# A minibinder against the strand edge of HypA

The surface covered by this binder lay on the C-terminal strand of HypA, a hydrogenase maturation factor from Gammaproteobacteria, and took in a neighbouring strand, the end of a helix and a short loop.

Target sequence: MHELSLCRALIDQLQQQAAVSGFSRVTQIWLEVGVLAAVVPEAMQFGFEAASHGTLAQGAQLHIIRLPAEAYCRACGVKTDIQQRYQPCPHCGEFQLEVVSGETLSVRELEVE

Starting binder, 72 residues: QSFTMRIKFLRDENGNPYIIVSVYARDEKDGSYYLAFAYEARDSEEQKGLKEVVEEMKRKASEYLELYKKLQ

Predicted structure:
């Protein structure tokens, strides 16, 4: 499962850093998830629960913040929010949108002890 | 004394990464948490205040900034 692998990678990175950074437990994580990131939030929550067991993030709250994607229209030059990669430009109606953001996942905030 | 830390991963208007580290301490009288201190870490930041506390916070913030880079 794609979401489980992402959760494992995040937790592994946090475990590698914990001794160096002086924290021993993660209690909350705020993730920003772009609408085009190909991530199902419910699967991410389930994957996080599974991946966190026995780790410093066990029992941590995962907060998923959905971010709109932005695209530039090559036909009319406007920048606009989009919900789907393949949609018409809401300004001119042409299928000429080029995605500029909204395809990634990033950590916004951590709470640690 | 118990505490928690919040680490915010931010970008300024030019896209440069920085962080804010906030430390919350527990009030032993009623069990609530209050903000004990906060520190903003950037490449050209100057810090004033308690010398030893400031130096420890700068070291911690540098470690958390490296974590931010790895999470990208």
């Amino acid at each position: 499962m794609h979401e489980l692998s992402l959760c494992r990678a995040l937790i592994d990175q946090l475990q590698q850093q914990a001794a160096v950074s002086g924290f021993s437990r993660v209690t909350q994580i705020w993730l920003e998830v772009g609408v085009l990131a190909a991530v199902v939030p419910e699967a991410m929550q389930f994957g996080f629960e599974a991946a966190s067991h026995g780790t410093l993030a066990q029992g941590a709250q995962l907060h998923i913040i959905r971010l709109p994607a932005e695209a530039y229209c090559r036909a009319c030059g406007v920048k606009t929010d989009i919900q789907q990669r393949y949609q018409p430009c809401p300004h001119c109606g042409e299928f000429q949108l080029e995605v500029v953001s909204g395809e990634t996942l990033s950590v916004r905030e951590l709470e640690v002890e | 004394q118990s505490f928690t830390m919040r680490i915010k991963f931010l970008r300024d208007e030019n896209g440069n990464p920085y962080i804010i580290v906030s430390v919350y301490a527990r009030d032993e009288k009623d069990g609530s948490y209050y903000l004990a201190f906060a520190y903003e870490a950037r490449d050209s930041e100057e810090q004033k205040g308690l010398k030893e506390v400031v130096e420890e916070m700068k070291r911690k913030a540098s470690e958390y900034l490296e974590l931010y880079k790895k999470l990208q």

The target's strand ran from Val107 to Glu113, mixing hydrophobic and charged side chains, with Gln28 and Trp30 alongside. The helix contributed residues from Gln17 to Ser21, and the loop Gly22 and Phe23.

All structures and binding outcomes here came from a prediction model, and none was measured. Each variant was built on, and compared with, the parent sequence, meaning the best design up to that point.

## 1. I7Y

Ile7 sat in the binder's first strand and had no assignable contacts, because the starting design could not be docked reliably. By the model's reckoning, I7Y was a weaker binder than the parent sequence. Its placement was also uncertain, so no contact explained the loss.

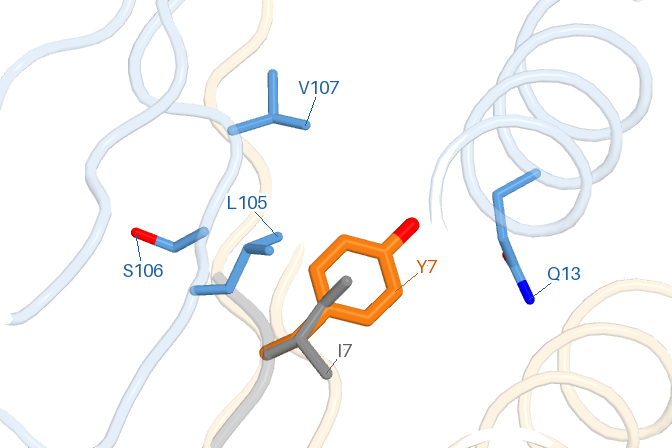
I7Y near target Gln13, Leu105 and Val107, with the old binder overlaid on the new pose, the old side chain gray, the new one orange and target residues blue. In every panel, a dashed line is a polar contact in that particular model; some don't hold up in repeat predictions, and the text doesn't count them.

## 2. F3K+R6F

Phe3 and Arg6, both in the first strand, had no known partners. The prediction for F3K+R6F was a worse binder. Exchanging an aromatic residue for a cation, and the reverse, left the docking unresolved.

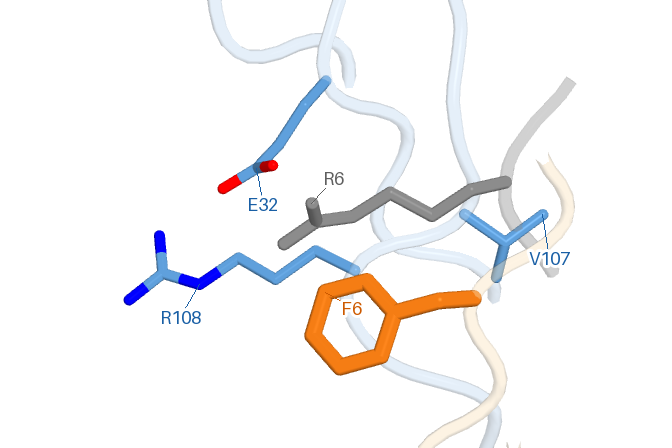
R6F near target Glu32, Val107 and Arg108, with the old binder overlaid on the new pose.

## 3. F3K+F9D

Phe3 and Phe9 were first-strand aromatics without defined contacts. With the parent sequence as the baseline, F3K+F9D lowered predicted affinity. No dependable complex emerged, and the cost could not be divided between the two new charges.

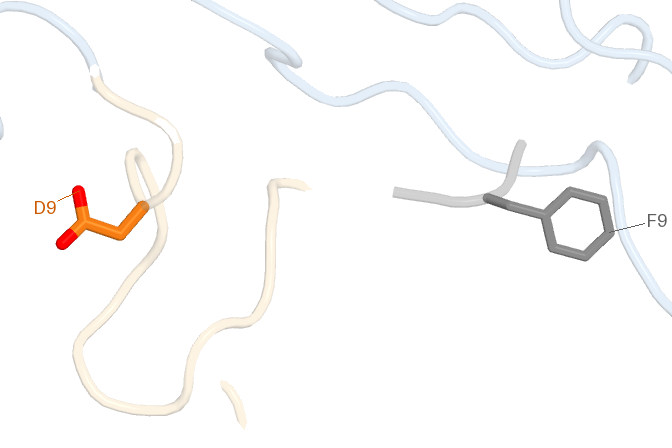
F9D with the old binder overlaid on the new pose and no target residue close enough to draw.

## 4. I7W+K70E

Neither Ile7 in the first strand nor Lys70 in the binder's helix had an established partner. The modelled effect of I7W+K70E on binding was negative. The variant remained without a clear position. As with I7Y, an aromatic at 7 accompanied a loss, though the charge reversal may have contributed.

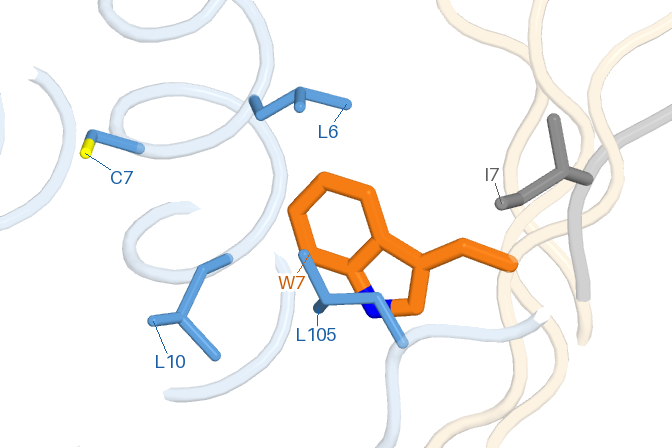
I7W near target Leu6, Cys7, Leu10 and Leu105, with the old binder overlaid on the new pose.

## 5. E63V+L67I

Glu63 and Leu67 lay late in the binder's helix, with no identifiable target contacts. Under E63V+L67I, predicted binding was essentially unaffected. The β-branched replacements did not settle the docking, and the starting design stayed the parent sequence.

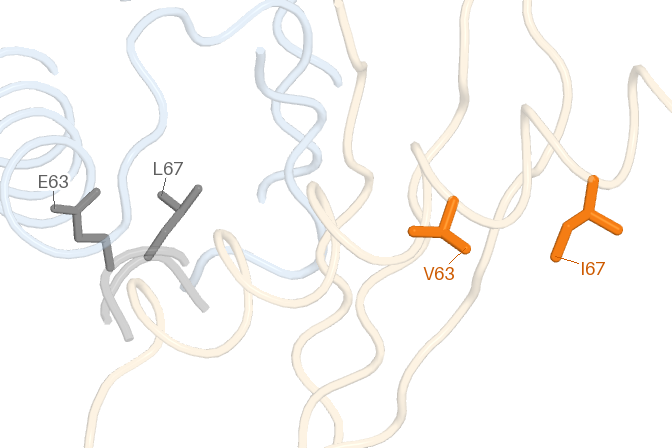
E63V+L67I with the old binder overlaid on the new pose and no target residue close enough to draw.

## 6. M5Q

Met5, in the first strand, likewise had no known partner. The model judged M5Q a far stronger binder, and it became the parent sequence. The complex was now well defined: Gln5 rested against the target's Val112 and hydrogen-bonded to it backbone to backbone, as paired strands do. Methionine has the same backbone, so that bond alone did not explain the gain. The polar side chain may have favored this alignment indirectly.

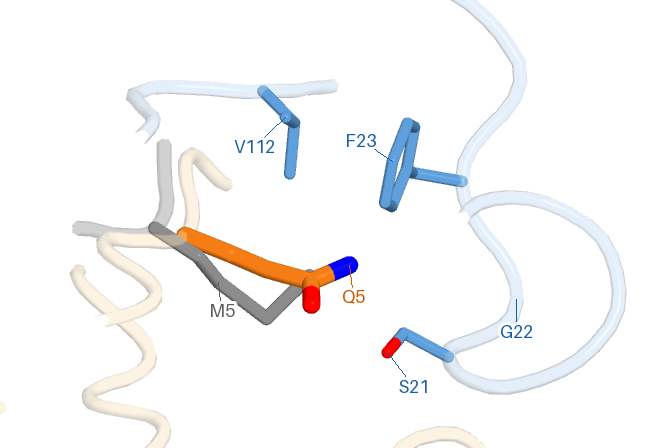
M5Q with target Ser21, Gly22, Phe23 and Val112.

## 7. K8R

Lys8, in the first strand, lay against the target's Glu109. K8R gave a much worse binder in the prediction. Arg8 formed a salt bridge with Glu109, but the binder's Lys51 lost its backbone hydrogen bond to the target's Val20. The bulkier guanidinium group may have disturbed the wider fit by more than the ion pair repaid.

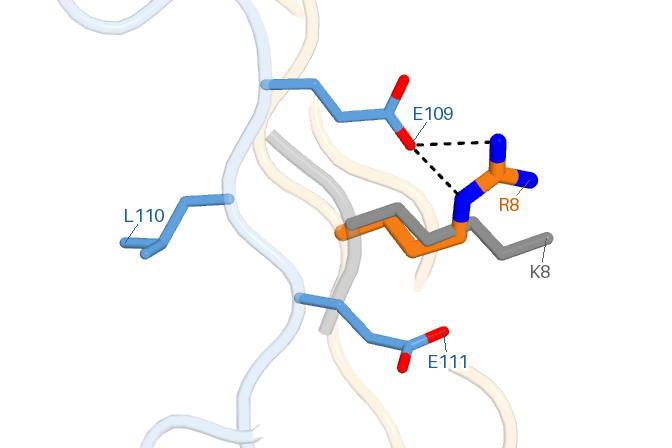
K8R with target Glu109, Leu110 and Glu111, the old binder overlaid on the new pose.

## 8. F9N

Phe9 nestled against the target's Gln17, Val107 and Leu110, and its backbone hydrogen-bonded to that of Arg108. Relative to the parent sequence, F9N lowered computed affinity. Asn9 kept the Arg108 bond and added one to the backbone of Val107, but gave up the ring's packing. A small amide was probably a poor substitute on this largely hydrophobic patch.

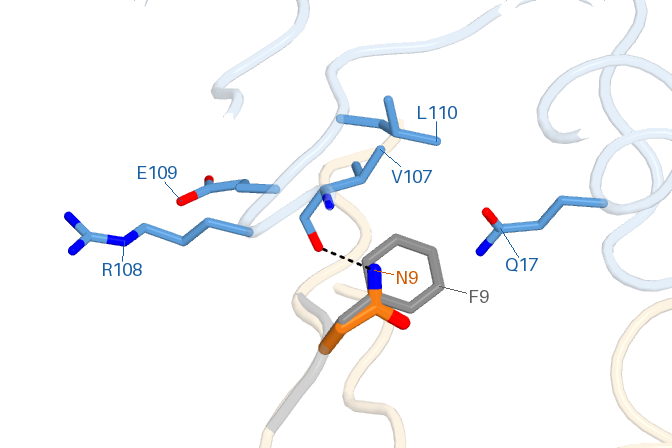
F9N with target Gln17, Val107, Arg108 and Leu110.

## 9. I19L+L50F

Ile19, in the binder's second strand, grazed the target's Gln17, while Leu50, in its helix, brushed Val20 and Ser21. The predicted effect of I19L+L50F was strongly negative. The variant could no longer be placed reliably. Reshaping these residues may have crowded the target's helix or upset the binder's core, and neither mutation was tested alone.

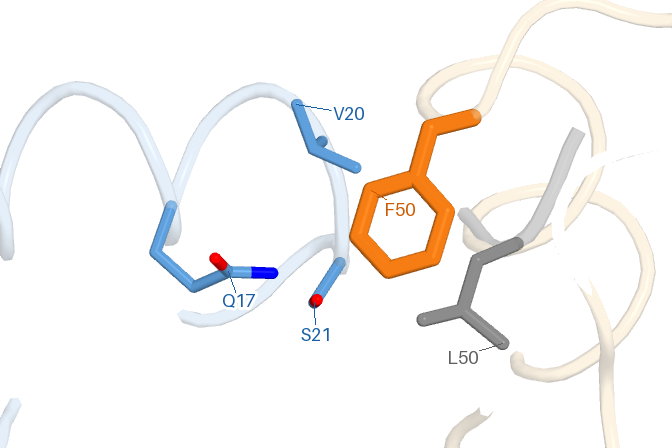
L50F near target Gln17, Val20 and Ser21, with the variant overlaid on the parent's pose.

## 10. Q5Y+K8S

Gln5 was paired with the target's Val112, and Lys8 lay against Glu109. Under Q5Y+K8S, modelled binding was worse. Tyr5 preserved the Val112 packing and backbone bond, Ser8 hydrogen-bonded to Glu109, and the binder's Thr4 gained contact with Glu111. Losing lysine's length and charge beside an acidic residue was a plausible cause, but the tyrosine could equally have been responsible.

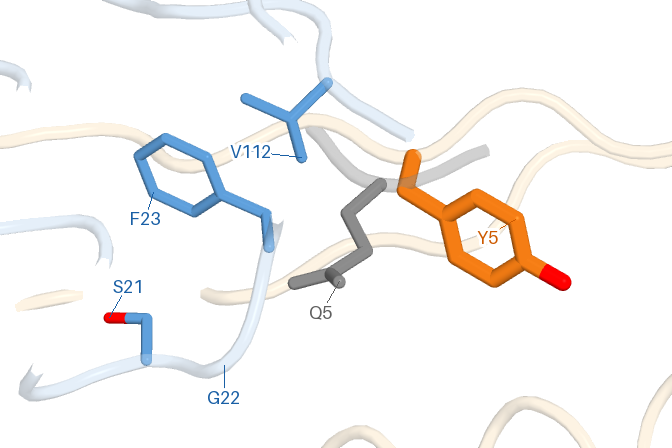
Q5Y with target Ser21, Gly22, Phe23 and Val112.

## 11. F9R+V54Y

Phe9 covered the target's Gln17, Val107 and Leu110 and paired with Arg108, while Val54, in the binder's helix, only skimmed Ser21. By the model's reckoning, F9R+V54Y bound far more weakly than the parent sequence. The docking became uncertain. A charge on the hydrophobic patch, a bulky ring beside the target's helix, or both could have been the cause.

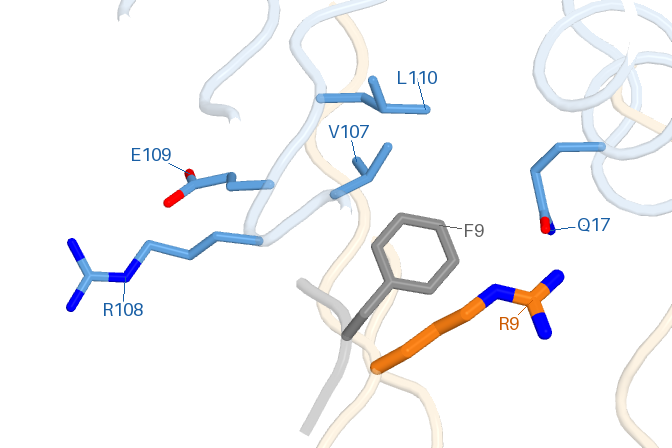
F9R near target Gln17, Val107, Arg108 and Leu110, with the variant overlaid on the parent's pose.

## 12. F3E+I19V

Phe3 made slight contact with the target's Glu113, as Ile19 did with Gln17. The forecast for F3E+I19V was a much worse binder. Glu3 grazed Val112 and Glu113, Val19 had no lasting contact, and the binder shifted. Its Thr4, Ile7 and Phe9 gained contacts with Glu111, Leu110 and Glu109, respectively. However, Ile7 left Phe23, Phe9 left Gln17, and Lys51 lost its bond to Val20.

The binder thus appeared to trade the target's helix and loop for more of its strand. Repulsion from Glu113 or weaker support from the smaller valine may have driven the move.

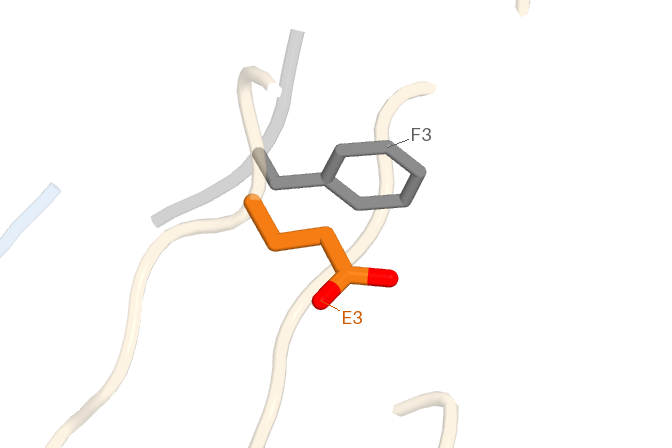
F3E, with no target residue close enough to draw.

## 13. F3T+F9Y

Phe3 sat at the fringe by the target's Glu113, and Phe9 on Gln17, Val107 and Leu110. Against the parent sequence, F3T+F9Y sharply lowered predicted affinity. Thr3 brushed Val112 and Glu113. Tyr9 kept the backbone bond to Arg108, touched Val107, Arg108 and Leu110, and hydrogen-bonded to Gln17, while the binder's Lys51 came away from Ser21. The hydroxyl may have nudged the target's helix aside, although losing Phe3 could also have mattered.

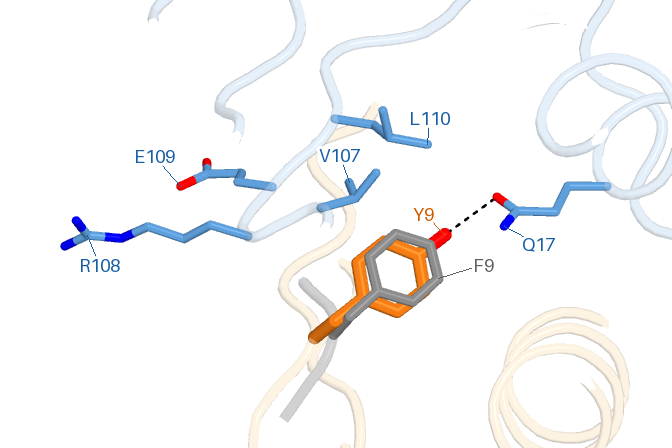
F9Y with target Gln17, Val107, Arg108 and Leu110.

## 14. R6L

Arg6 lay across the target's Trp30, Glu109 and Glu111, forming salt bridges with the glutamates. The computed effect of R6L on binding was severely negative. This single mutation left the binder without a reliable placement. Leucine offered neither the charge to meet the acids nor a flat, cationic group to rest on tryptophan, which suggested that Arg6 was an anchor.

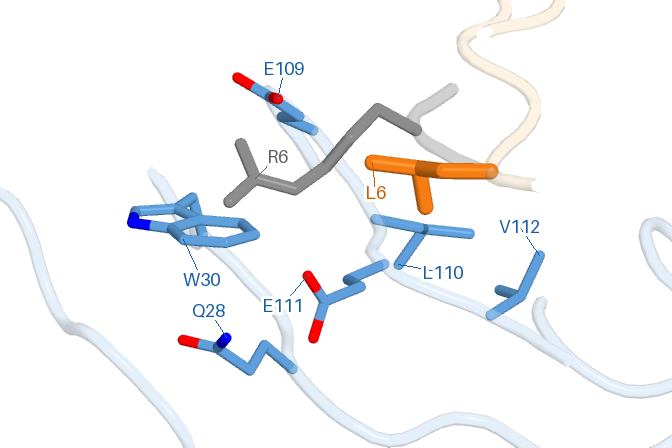
R6L near target Trp30, Glu109 and Glu111, with the variant overlaid on the parent's pose.

## 15. T4I+L35Q

Thr4, in the first strand, touched the target's Glu113, whereas Leu35, in the third strand, had no persistent target contact. Under T4I+L35Q, predicted binding was better, and this variant became the parent sequence. Ile4 now leaned on Glu111, and Gln35 stayed off the interface. Isoleucine suits a strand and may have covered the glutamate's aliphatic stem well, but an indirect benefit from Gln35 could not be excluded.

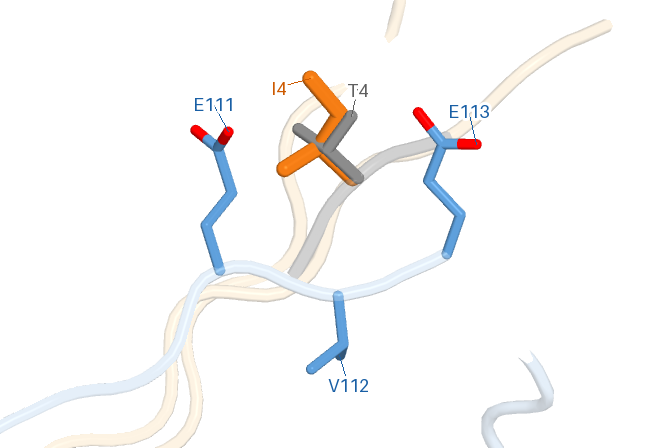
T4I with target Glu111, Val112 and Glu113.

## 16. K8R+S44L

Lys8 still rested on the target's Glu109, and Ser44, in the binder's helix, made no regular contact with the target. The model rated K8R+S44L a weaker binder than the parent sequence. Arg8 touched Glu109 without a salt bridge this time, Leu44 stayed clear, and the binder's Leu50 gained contact with Ser21. The loss agreed with the earlier K8R result, but this pair could not show which mutation caused it.

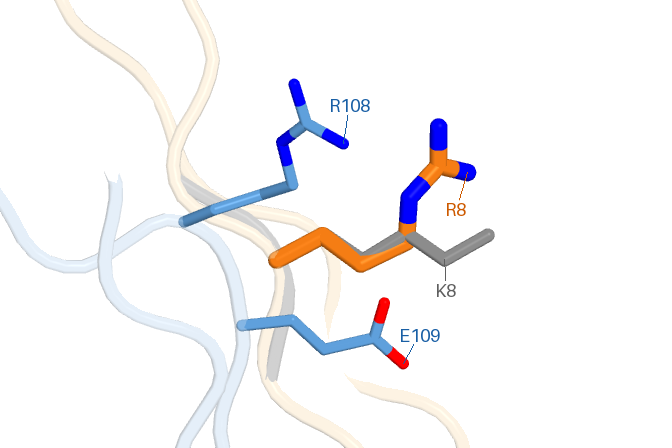
K8R with target Arg108 and Glu109.

## 17. S44L

Ser44, away from the interface, was here mutated alone. S44L came out as a worse predicted binder. Leu44 did not engage the target, yet the binder's Leu50 again met Ser21 and its Arg6 lost packing against Glu109. The effect was probably indirect, perhaps because a small polar residue suited the start of the helix better. S44L might therefore have accounted for the previous loss too.

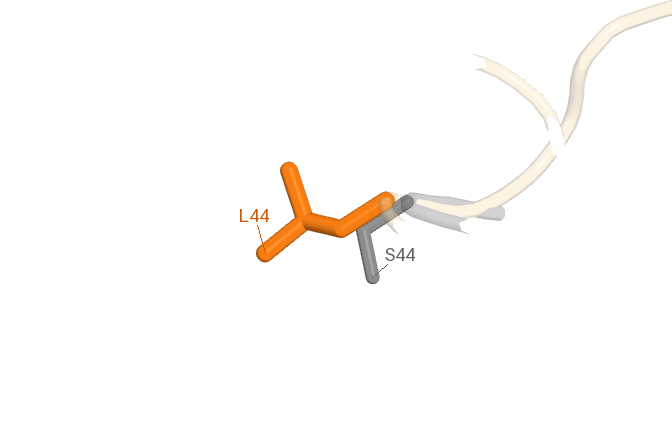
S44L, with no target residue close enough to draw.

## 18. S44L+K60R

Ser44 and Lys60 were both helix residues without sustained target contacts. With the parent sequence as the baseline, S44L+K60R reduced expected affinity. Neither new side chain engaged the target. The binder's Phe9 gained packing on Arg108, and Leu50 replaced Lys51 against Ser21. That Leu50 contact appeared in every S44L variant, hinting at a repositioned helix, which K60R did not remedy.

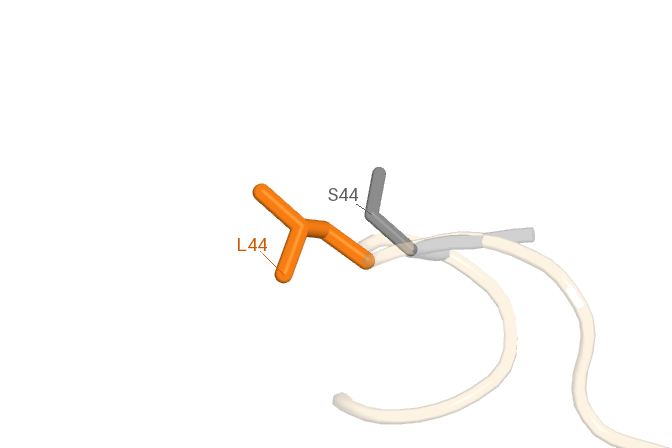
S44L in the double mutant, with no target residue close enough to draw.

## The best design and what HypA favors

The best design was variant 15, carrying M5Q+T4I+L35Q. It was predicted to bind far better than the starting design, with a confidently modelled interface.

Final sequence: QSFIQRIKFLRDENGNPYIIVSVYARDEKDGSYYQAFAYEARDSEEQKGLKEVVEEMKRKASEYLELYKKLQ

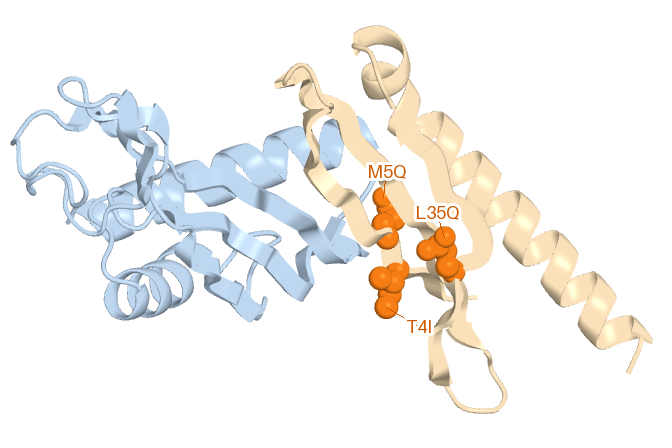
The final complex, with the target pale blue, the binder pale orange and side chains that differ from the start as orange spheres.

The predictions favored a binder that paired its first strand with the target's C-terminal strand, with Gln5, Ile7 and Phe9 bonding through their backbones to Val112, Leu110 and Arg108. Glutamine at 5 brought the decisive gain, though its side chain's role remained unclear.

The target's acidic face favored long cationic side chains: arginine at 6 against Trp30, Glu109 and Glu111, and lysine at 8 against Glu109. Isoleucine at 4 covered Glu111, although its benefit was never separated from that of Gln35.

The opposite face favored hydrophobic residues, with Ile7 on Phe23 and Phe9 on Gln17, Val107 and Leu110. From the binder's helix, Lys51 added a backbone bond to Val20 and contacts with Ser21 and Gly22.

The predictions argued against leucine at 6, arginine at 8, a small polar residue at 9 and leucine at 44. They also urged caution at 3, 19, 50 and 54, which were changed only in losing pairs. Above all, they disfavored gaining a local hydrogen bond or salt bridge at the expense of hydrophobic packing or the hold on the target's helix.